The target was a bacterial ABM domain-containing protein, or possibly one domain of it, and the binder was a nanobody.

Target sequence: MLNIDTKQLLVVNHFEITENSQASVEALFTASEARKSLKHAVLYKGLSDNRYVLLYEVADFAEWQAKLESAAYREFVQELTPYLASDFHQEIAGLVEAVRDRETLAPTTPFMQLRHIEVPLSGIEPYLDWRRRRIFEYVKKNDLVGSFLAFHSVVSTTPGVLFVVEFSHDPVEYRNSFLTPEYQVIIKEAGHDHIKGGLNTVEYQLAVAPLALQSSH

Starting nanobody: QVQLVESGGGLVQPGGSLRLSCAASGFTSRIRIMAWFRQAPGKEREGVSWLALIGGTTTYVDSVKDRFTISRHNANNTVYLQMNMLKPEDTAIYYCAATGNDIIYPFDMFYKYWGQGTQVTVSS

Computed backbone of the complex, before any changes:
Amino acid sequence: MLNIDTKQLLVVNHFEITENSQASVEALFTASEARKSLKHAVLYKGLSDNRYVLLYEVADFAEWQAKLESAAYREFVQELTPYLASDFHQEIAGLVEAVRDRETLAPTTPFMQLRHIEVPLSGIEPYLDWRRRRIFEYVKKNDLVGSFLAFHSVVSTTPGVLFVVEFSHDPVEYRNSFLTPEYQVIIKEAGHDHIKGGLNTVEYQLAVAPLALQSSH
Amino acid sequence: QVQLVESGGGLVQPGGSLRLSCAASGFTSRIRIMAWFRQAPGKEREGVSWLALIGGTTTYVDSVKDRFTISRHNANNTVYLQMNMLKPEDTAIYYCAATGNDIIYPFDMFYKYWGQGTQVTVSS
């Protein structure tokens, strides 16, 4: 059964920046009131390109609406706009299950992988059962995986399955851990039996860490 | 839009060599992995070799290991497949493929961009 936790939501903004704007964008976010007001807000960047991902948490859609309407958020997006080479894309997802858990939904490690997967909803129950027996058992055995959270979109036009995976090891070493025959058989099963249109898997490095997790509880 | 153009196919005797090239153009900054696939008559398209453009990791299907070498020209998105010690069972249409995935997936269903293919025939 696809059970999406809507009591804590992950918001993910994807965007690209213009050439040579990395330092300006990271300084802008670091100094912004948005970073202070968005829960666990963190900025990741592509390993060798101009793609960025902003992640933060909201308790529900009412809070998300309030953040979008806030002066802090609007000012941040307005100040970011001259550096954007793309739209400021958004998706919102709720946690379905944690394969290797952590304290927050938003990542904090040196590296993060986002994986988007299209699974037709008519086949979702067989897919969920299969992924728990196959992909997730592999993940539990791969000690290079720091955390692995499986989400499903609640607001998006992108593929509905989203994995947010954290790791701290060298990205080449991490990537090579997926070249094993065991994993490749599992991925072939995914593509033949469950997934429509393939996978979108992109890795990012930490650009601006979240503020220290503490002020109020 | 990414466009891939293969070249270098042809007819060769067993034991011979060929070098395939694949030039990528368009929005190539989003390409992360370039790969060679092949399809023999009556068979499914199968992966042959893969190159991660970041980090330079290469991998090969077992049947071509130590005979084929994938490489890239510096500073551009052109890759080569050097095929040595060719056998009749290497006869196929060879396709260049590319993906924005950072992970090497060996199966054609995970590749977004494809060339038209180039014929390699190994015949005694």

Residues are numbered sequentially along each chain, not by an antibody scheme. The site on the target combined a helical surface from Val172 to His192, a loop and strand from Gly197 to Glu203, and neighbours including Asp49, Arg51 and Arg115. All structures and binding changes described here were predicted by computation, not observed.

## Trial 1: N101L

In the binder's CDR3, Asn101 hydrogen-bonded to the backbone of target Leu199 and Thr201. With N101L installed, the nanobody was predicted to be a far inferior binder. No reliable pose emerged, probably because leucine's side chain cannot form those bonds.

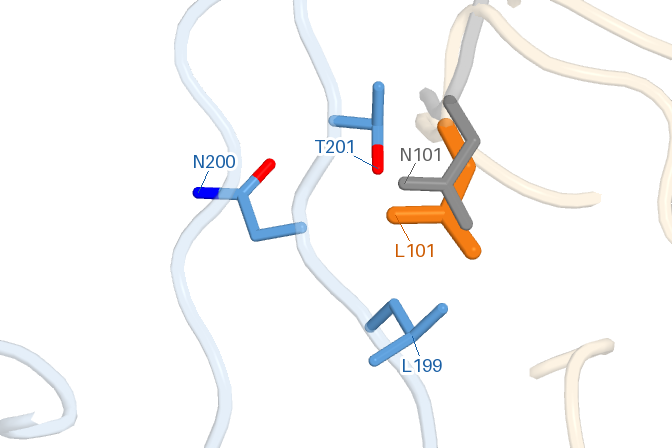
N101L beside target Leu199, Asn200 and Thr201, with the old side chain gray, the new one orange and target residues blue. In every panel, a dashed line is a polar contact in that particular model; the discussion ignores those that don't recur across predictions.

## Trial 2: G55V

Gly55, in CDR2, only grazed target Val172. Variant G55V showed essentially no change in predicted affinity. Valine found no lasting contact, suggesting that this position contributed little.

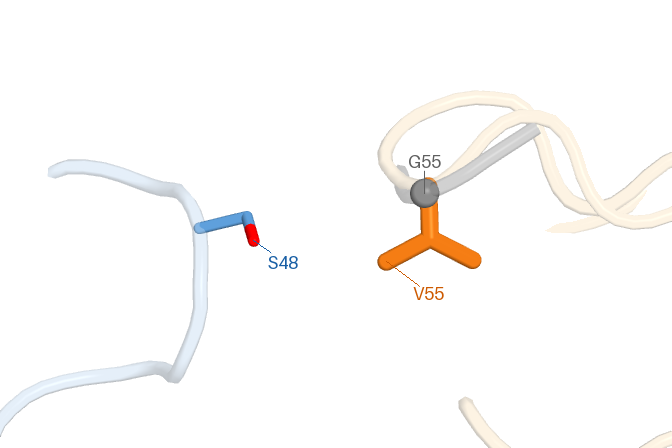
G55V near target Ser48, with the old binder overlaid on the new pose.

## Trial 3: T57R

Thr57, also in CDR2, hydrogen-bonded to target Asn176. After T57R, predicted affinity was about the same. The arginine lost that bond and sat near the like-charged target Arg175. Binder Asp102 traded its salt bridge with Arg175 for one with target Arg51, which may have compensated.

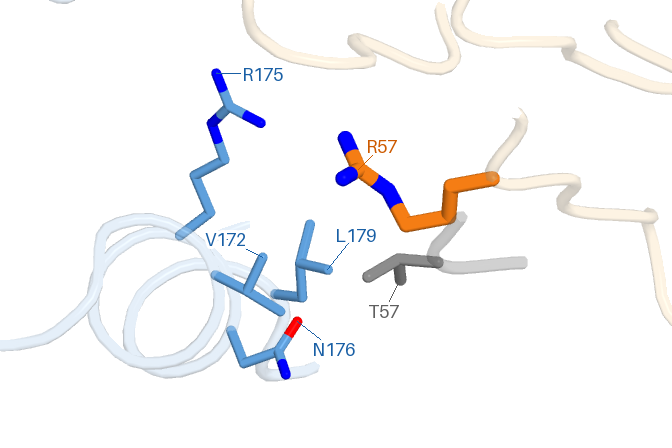
T57R with target Val172, Arg175, Asn176 and Leu179.

## Trial 4: D102E

Binder Asp102 formed a salt bridge with target Arg175, paired backbone to backbone with Thr201 and hydrogen-bonded to the backbone of Glu203. Our model estimated that D102E diminished binding. Glutamate kept the bridge and the pairing but lost the bond to Glu203, whose negative charge now lay close by. The extra methylene probably made it too long.

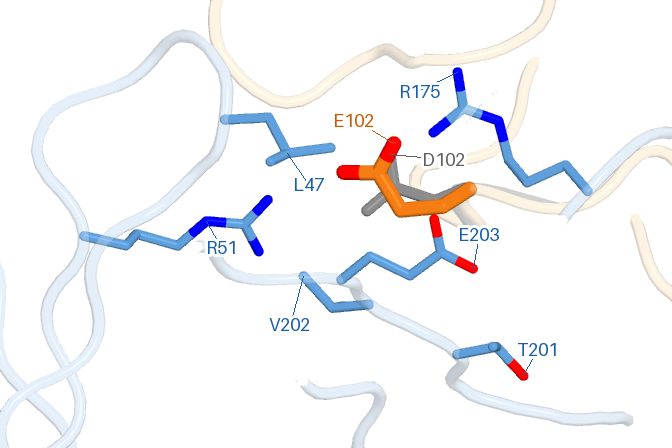
D102E with target Arg175, Thr201, Val202 and Glu203.

## Trial 5: I104L and Y105W

Binder Ile104 rested on target Leu179, while Tyr105 hydrogen-bonded to target Arg115 and Thr201 and lay against Ile187 and Leu199. Predicted binding after I104L and Y105W was worse than that of the best design so far. Leucine hardly reached Leu179, and tryptophan kept much of the packing but neither hydrogen bond. Either poorer fit could have been responsible.

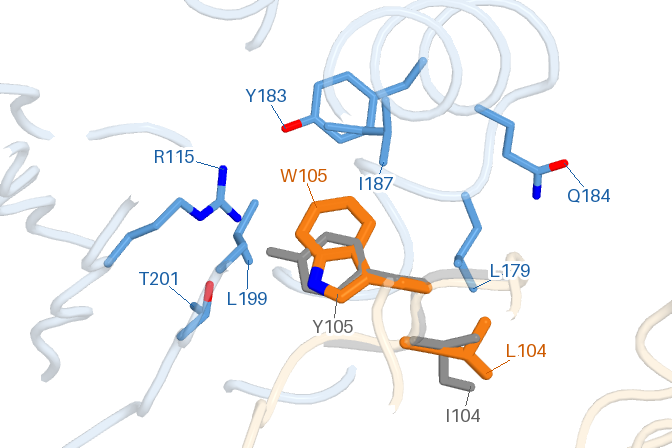
I104L and Y105W with target Arg115, Leu179, Ile187, Leu199 and Thr201.

## Trial 6: G55Q and Y105F

This trial paired G55Q, at the glycine skimming target Val172, with Y105F, which removed the hydroxyl from the tyrosine bonded to target Arg115 and Thr201. Predicted affinity was roughly maintained. Glutamine only brushed target Arg175, and phenylalanine still lay against Ile187 and Leu199. Unless the edits offset each other, the ring mattered more than its hydroxyl.

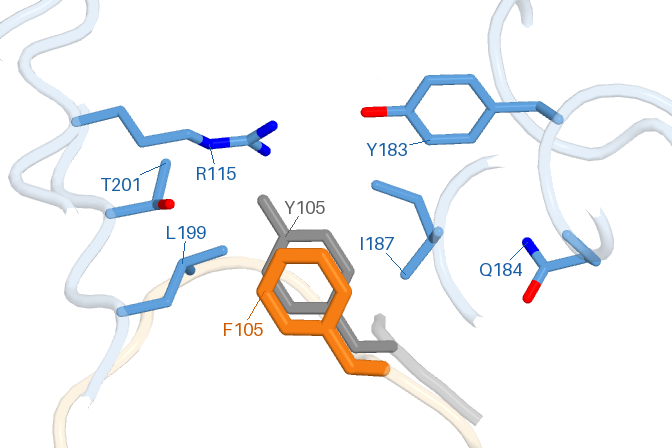
Y105F with target Arg115, Ile187, Leu199 and Thr201.

## Trial 7: I103L

Binder Ile103 nestled against target Arg175 and Thr201. With I103L installed, the nanobody was predicted to be a superior binder, and it became the best design so far. Leucine kept Arg175 and reached target Phe178, perhaps because branching farther from the backbone suited this space. The gain came even though binder Asp102 lost its salt bridge to Arg175.

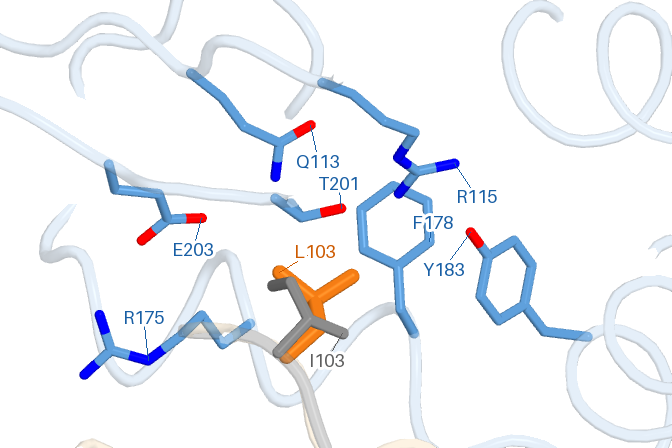
I103L with target Arg175, Phe178, Tyr183 and Thr201.

## Trial 8: R32F and D102K

Arg32, in CDR1, formed a salt bridge with target Asp49, and binder Asp102 was hydrogen-bonded to target Thr201 and Glu203. The variant with R32F and D102K showed a large loss in predicted affinity. The pose shifted: phenylalanine lay on target Asp49 and Arg51, and lysine left the strand for Ser48 and Asp49. Losing either the salt bridge or the strand pairing could have contributed.

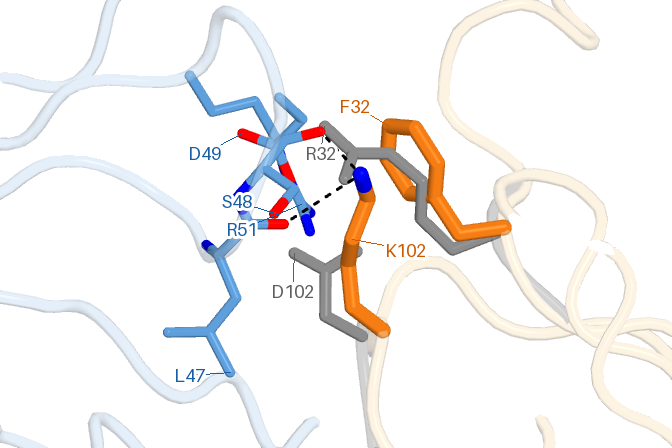
R32F and D102K with target Ser48, Asp49 and Arg51, the old binder overlaid on the new pose.

## Trial 9: D102Y

Binder Asp102, still lying along target Thr201, Val202 and Glu203, was this time edited alone. After D102Y, predicted affinity was far lower. The binder could not be placed with confidence. Together with the glutamate result, this suggested little room for a larger side chain.

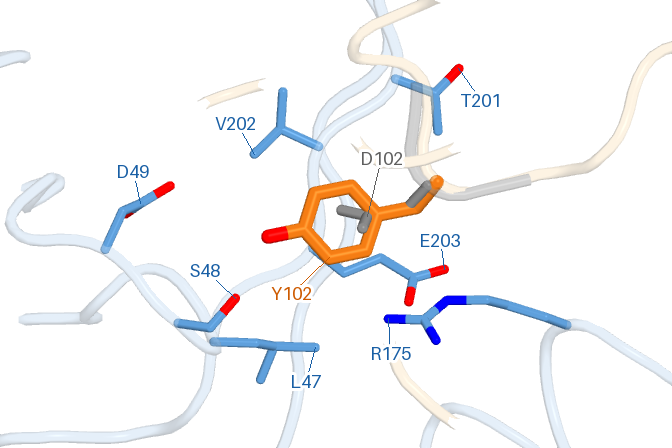
D102Y with target Arg175, Thr201, Val202 and Glu203.

## Trial 10: F27K and F107D

Phe27, in CDR1, made glancing contact with target Glu16, and Phe107, in CDR3, leaned on target Gln184 and Lys188. Our model estimated that F27K and F107D together boosted binding, and both were carried forward. Lysine made no stable contact, while aspartate stayed against Lys188. A negative charge may have suited that positive neighbour, but no salt bridge appeared and neither edit was tested alone.

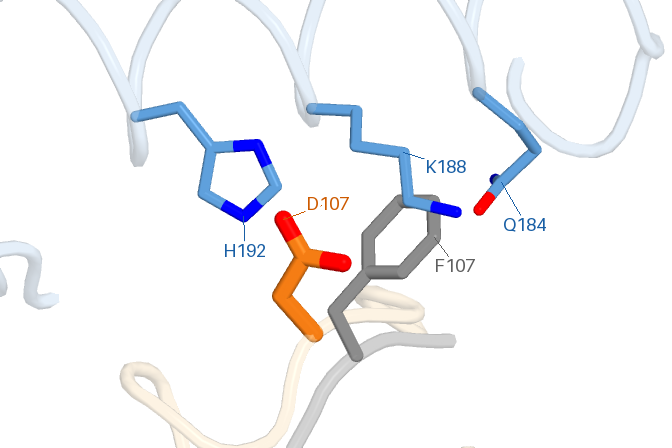
F107D with target Gln184, Lys188 and His192.

## Trial 11: L103E

Binder Leu103 sat against target Arg175 and Phe178. Predicted binding after L103E was on par with that of the best design so far, and leucine stayed. Glutamate formed a salt bridge with target Arg115 and hydrogen bonds to Gln113 and Tyr183. The lost packing, the nearby charge of target Glu203 and the cost of shedding water plausibly cancelled these gains.

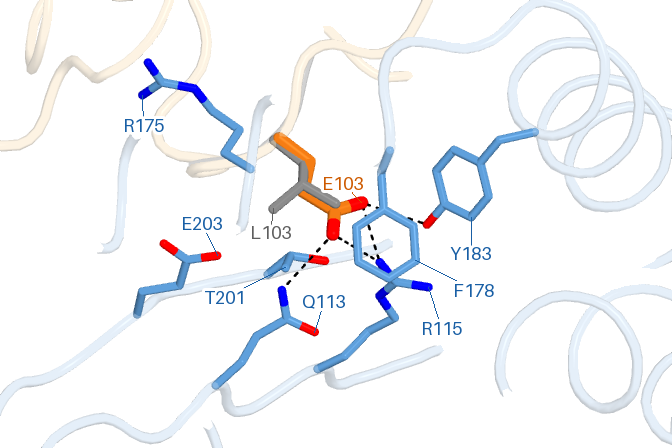
L103E with target Gln113, Arg115, Phe178, Tyr183 and Glu203.

## Trial 12: N101Y and D107Q

Binder Asn101 held the backbone of target Leu199 and Thr201, and binder Asp107 touched target Lys188. Following N101Y and D107Q, predicted affinity decreased sharply. There was no trustworthy pose. The parallel with N101L pointed to the missing asparagine, though D107Q may have added to the loss.

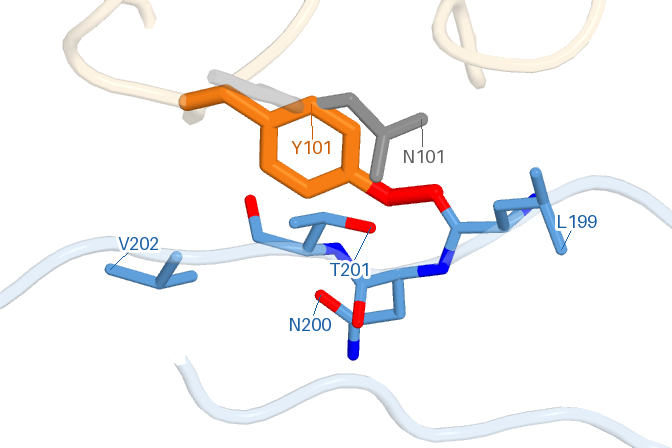
N101Y with target Leu199, Asn200, Thr201 and Val202.

## Trial 13: Y105K

Binder Tyr105 still covered target Ile187 and Leu199 and bonded to Arg115 and Thr201. With Y105K installed, the nanobody was predicted to be an inferior binder. Lysine formed a salt bridge with target Glu203 in a shifted pose. That apparently could not replace a ring on the hydrophobic patch, which phenylalanine had preserved.

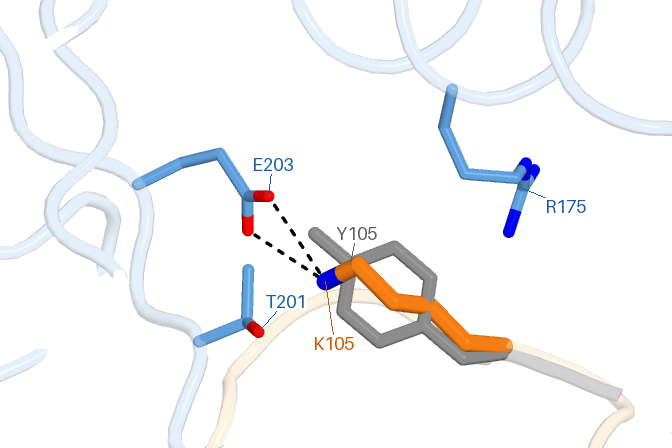
Y105K with target Arg175, Thr201 and Glu203, the old binder overlaid on the new pose.

## Trial 14: P106F

Binder Pro106 touched target Gln184. Variant P106F showed a gain in predicted affinity and became the best design so far. Phenylalanine lay against both Gln184 and target Leu179, and its backbone hydrogen-bonded to Gln184. Elsewhere, binder Thr59 reached Leu179 and binder Asp107 bonded to target His192. The larger ring probably covered more hydrophobic surface, and removing proline may have let the loop settle.

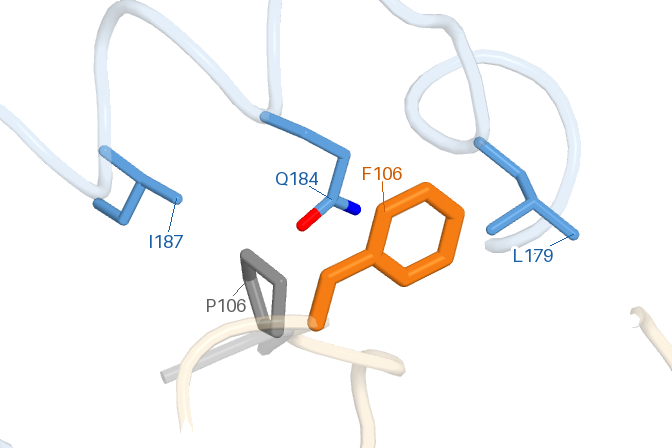
P106F with target Leu179, Gln184 and Ile187.

## Trial 15: M109K

Met109, in CDR3, rested on target Gly191 and His192. After M109K, predicted affinity was about the same, and methionine was retained. Lysine gave up His192 but hydrogen-bonded to the backbone of target Gly191 and Ile195, apparently an even exchange.

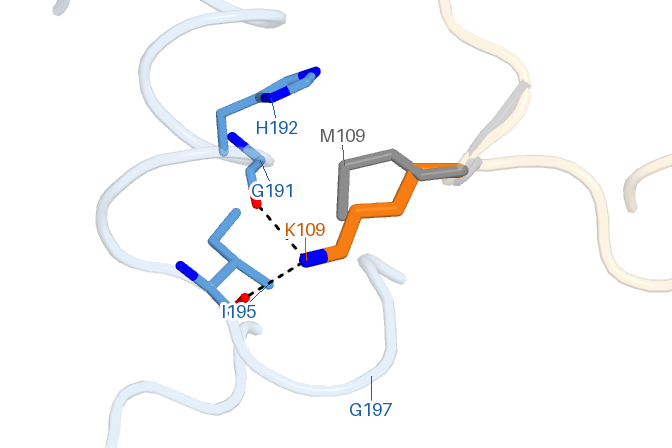
M109K with target Gly191, His192 and Ile195.

## Trial 16: D107T

Binder Asp107 now lay against target His192 and hydrogen-bonded to it. Our model estimated that D107T diminished binding. Threonine lost His192 and scarcely touched target Ile187, while binder Ile104 and Tyr105 lost their hydrogen bonds to target Gln184 and Arg115, respectively. The aspartate had probably helped hold this stretch of CDR3 in place.

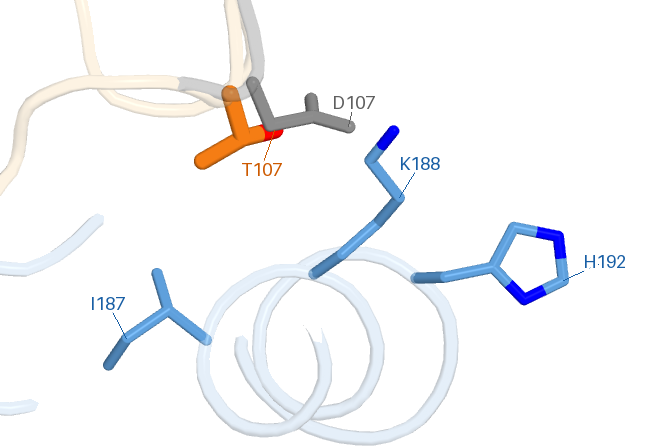
D107T with target Ile187, Lys188 and His192.

## The resulting design

The overall best design came from trial 14 and carried F27K, I103L, P106F and F107D. It was predicted to bind far better than the starting nanobody, with a confidently modelled interface.

Final sequence: QVQLVESGGGLVQPGGSLRLSCAASGKTSRIRIMAWFRQAPGKEREGVSWLALIGGTTTYVDSVKDRFTISRHNANNTVYLQMNMLKPEDTAIYYCAATGNDLIYFDDMFYKYWGQGTQVTVSS

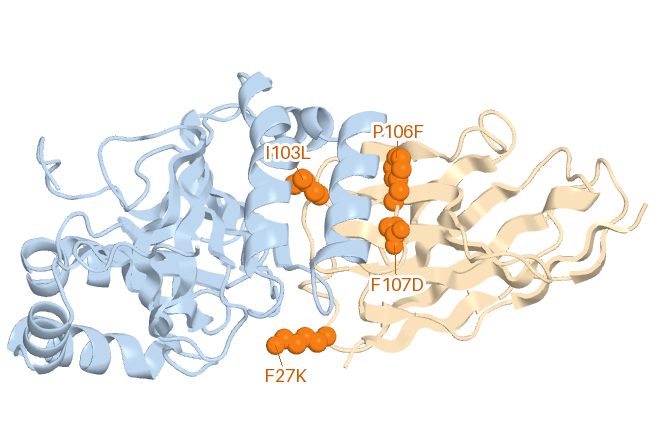
The whole final complex, with the target pale blue, the binder pale orange and side chains that differ from the start as orange spheres.

## What this target wants from a binder

The predictions favored an interface carried by CDR3. Binder Asn101 and Asp102 gripped the backbone between target Leu199 and Glu203, and both positions seemed to need their short polar side chains.

Along the target's helical surface, the predictions favored leucine at binder position 103 against Phe178, with glutamate a comparable alternative. They also favored tyrosine, or apparently phenylalanine, at 105 over Ile187 and Leu199, phenylalanine at 106 against Leu179, and aspartate at 107 beside His192. Binder Ile104 and Phe110 added hydrophobic packing, and Arg30 and Arg32 formed salt bridges with target Glu16 and Asp49, though none of these four was tested alone. Binder positions 55, 57 and 109 tolerated the edits tried.

The predictions argued against hydrophobic or bulky residues at binder position 101, anything longer than aspartate at 102, lysine at 105 and threonine at 107. They also cautioned against trading good packing for a salt bridge, which at best broke even.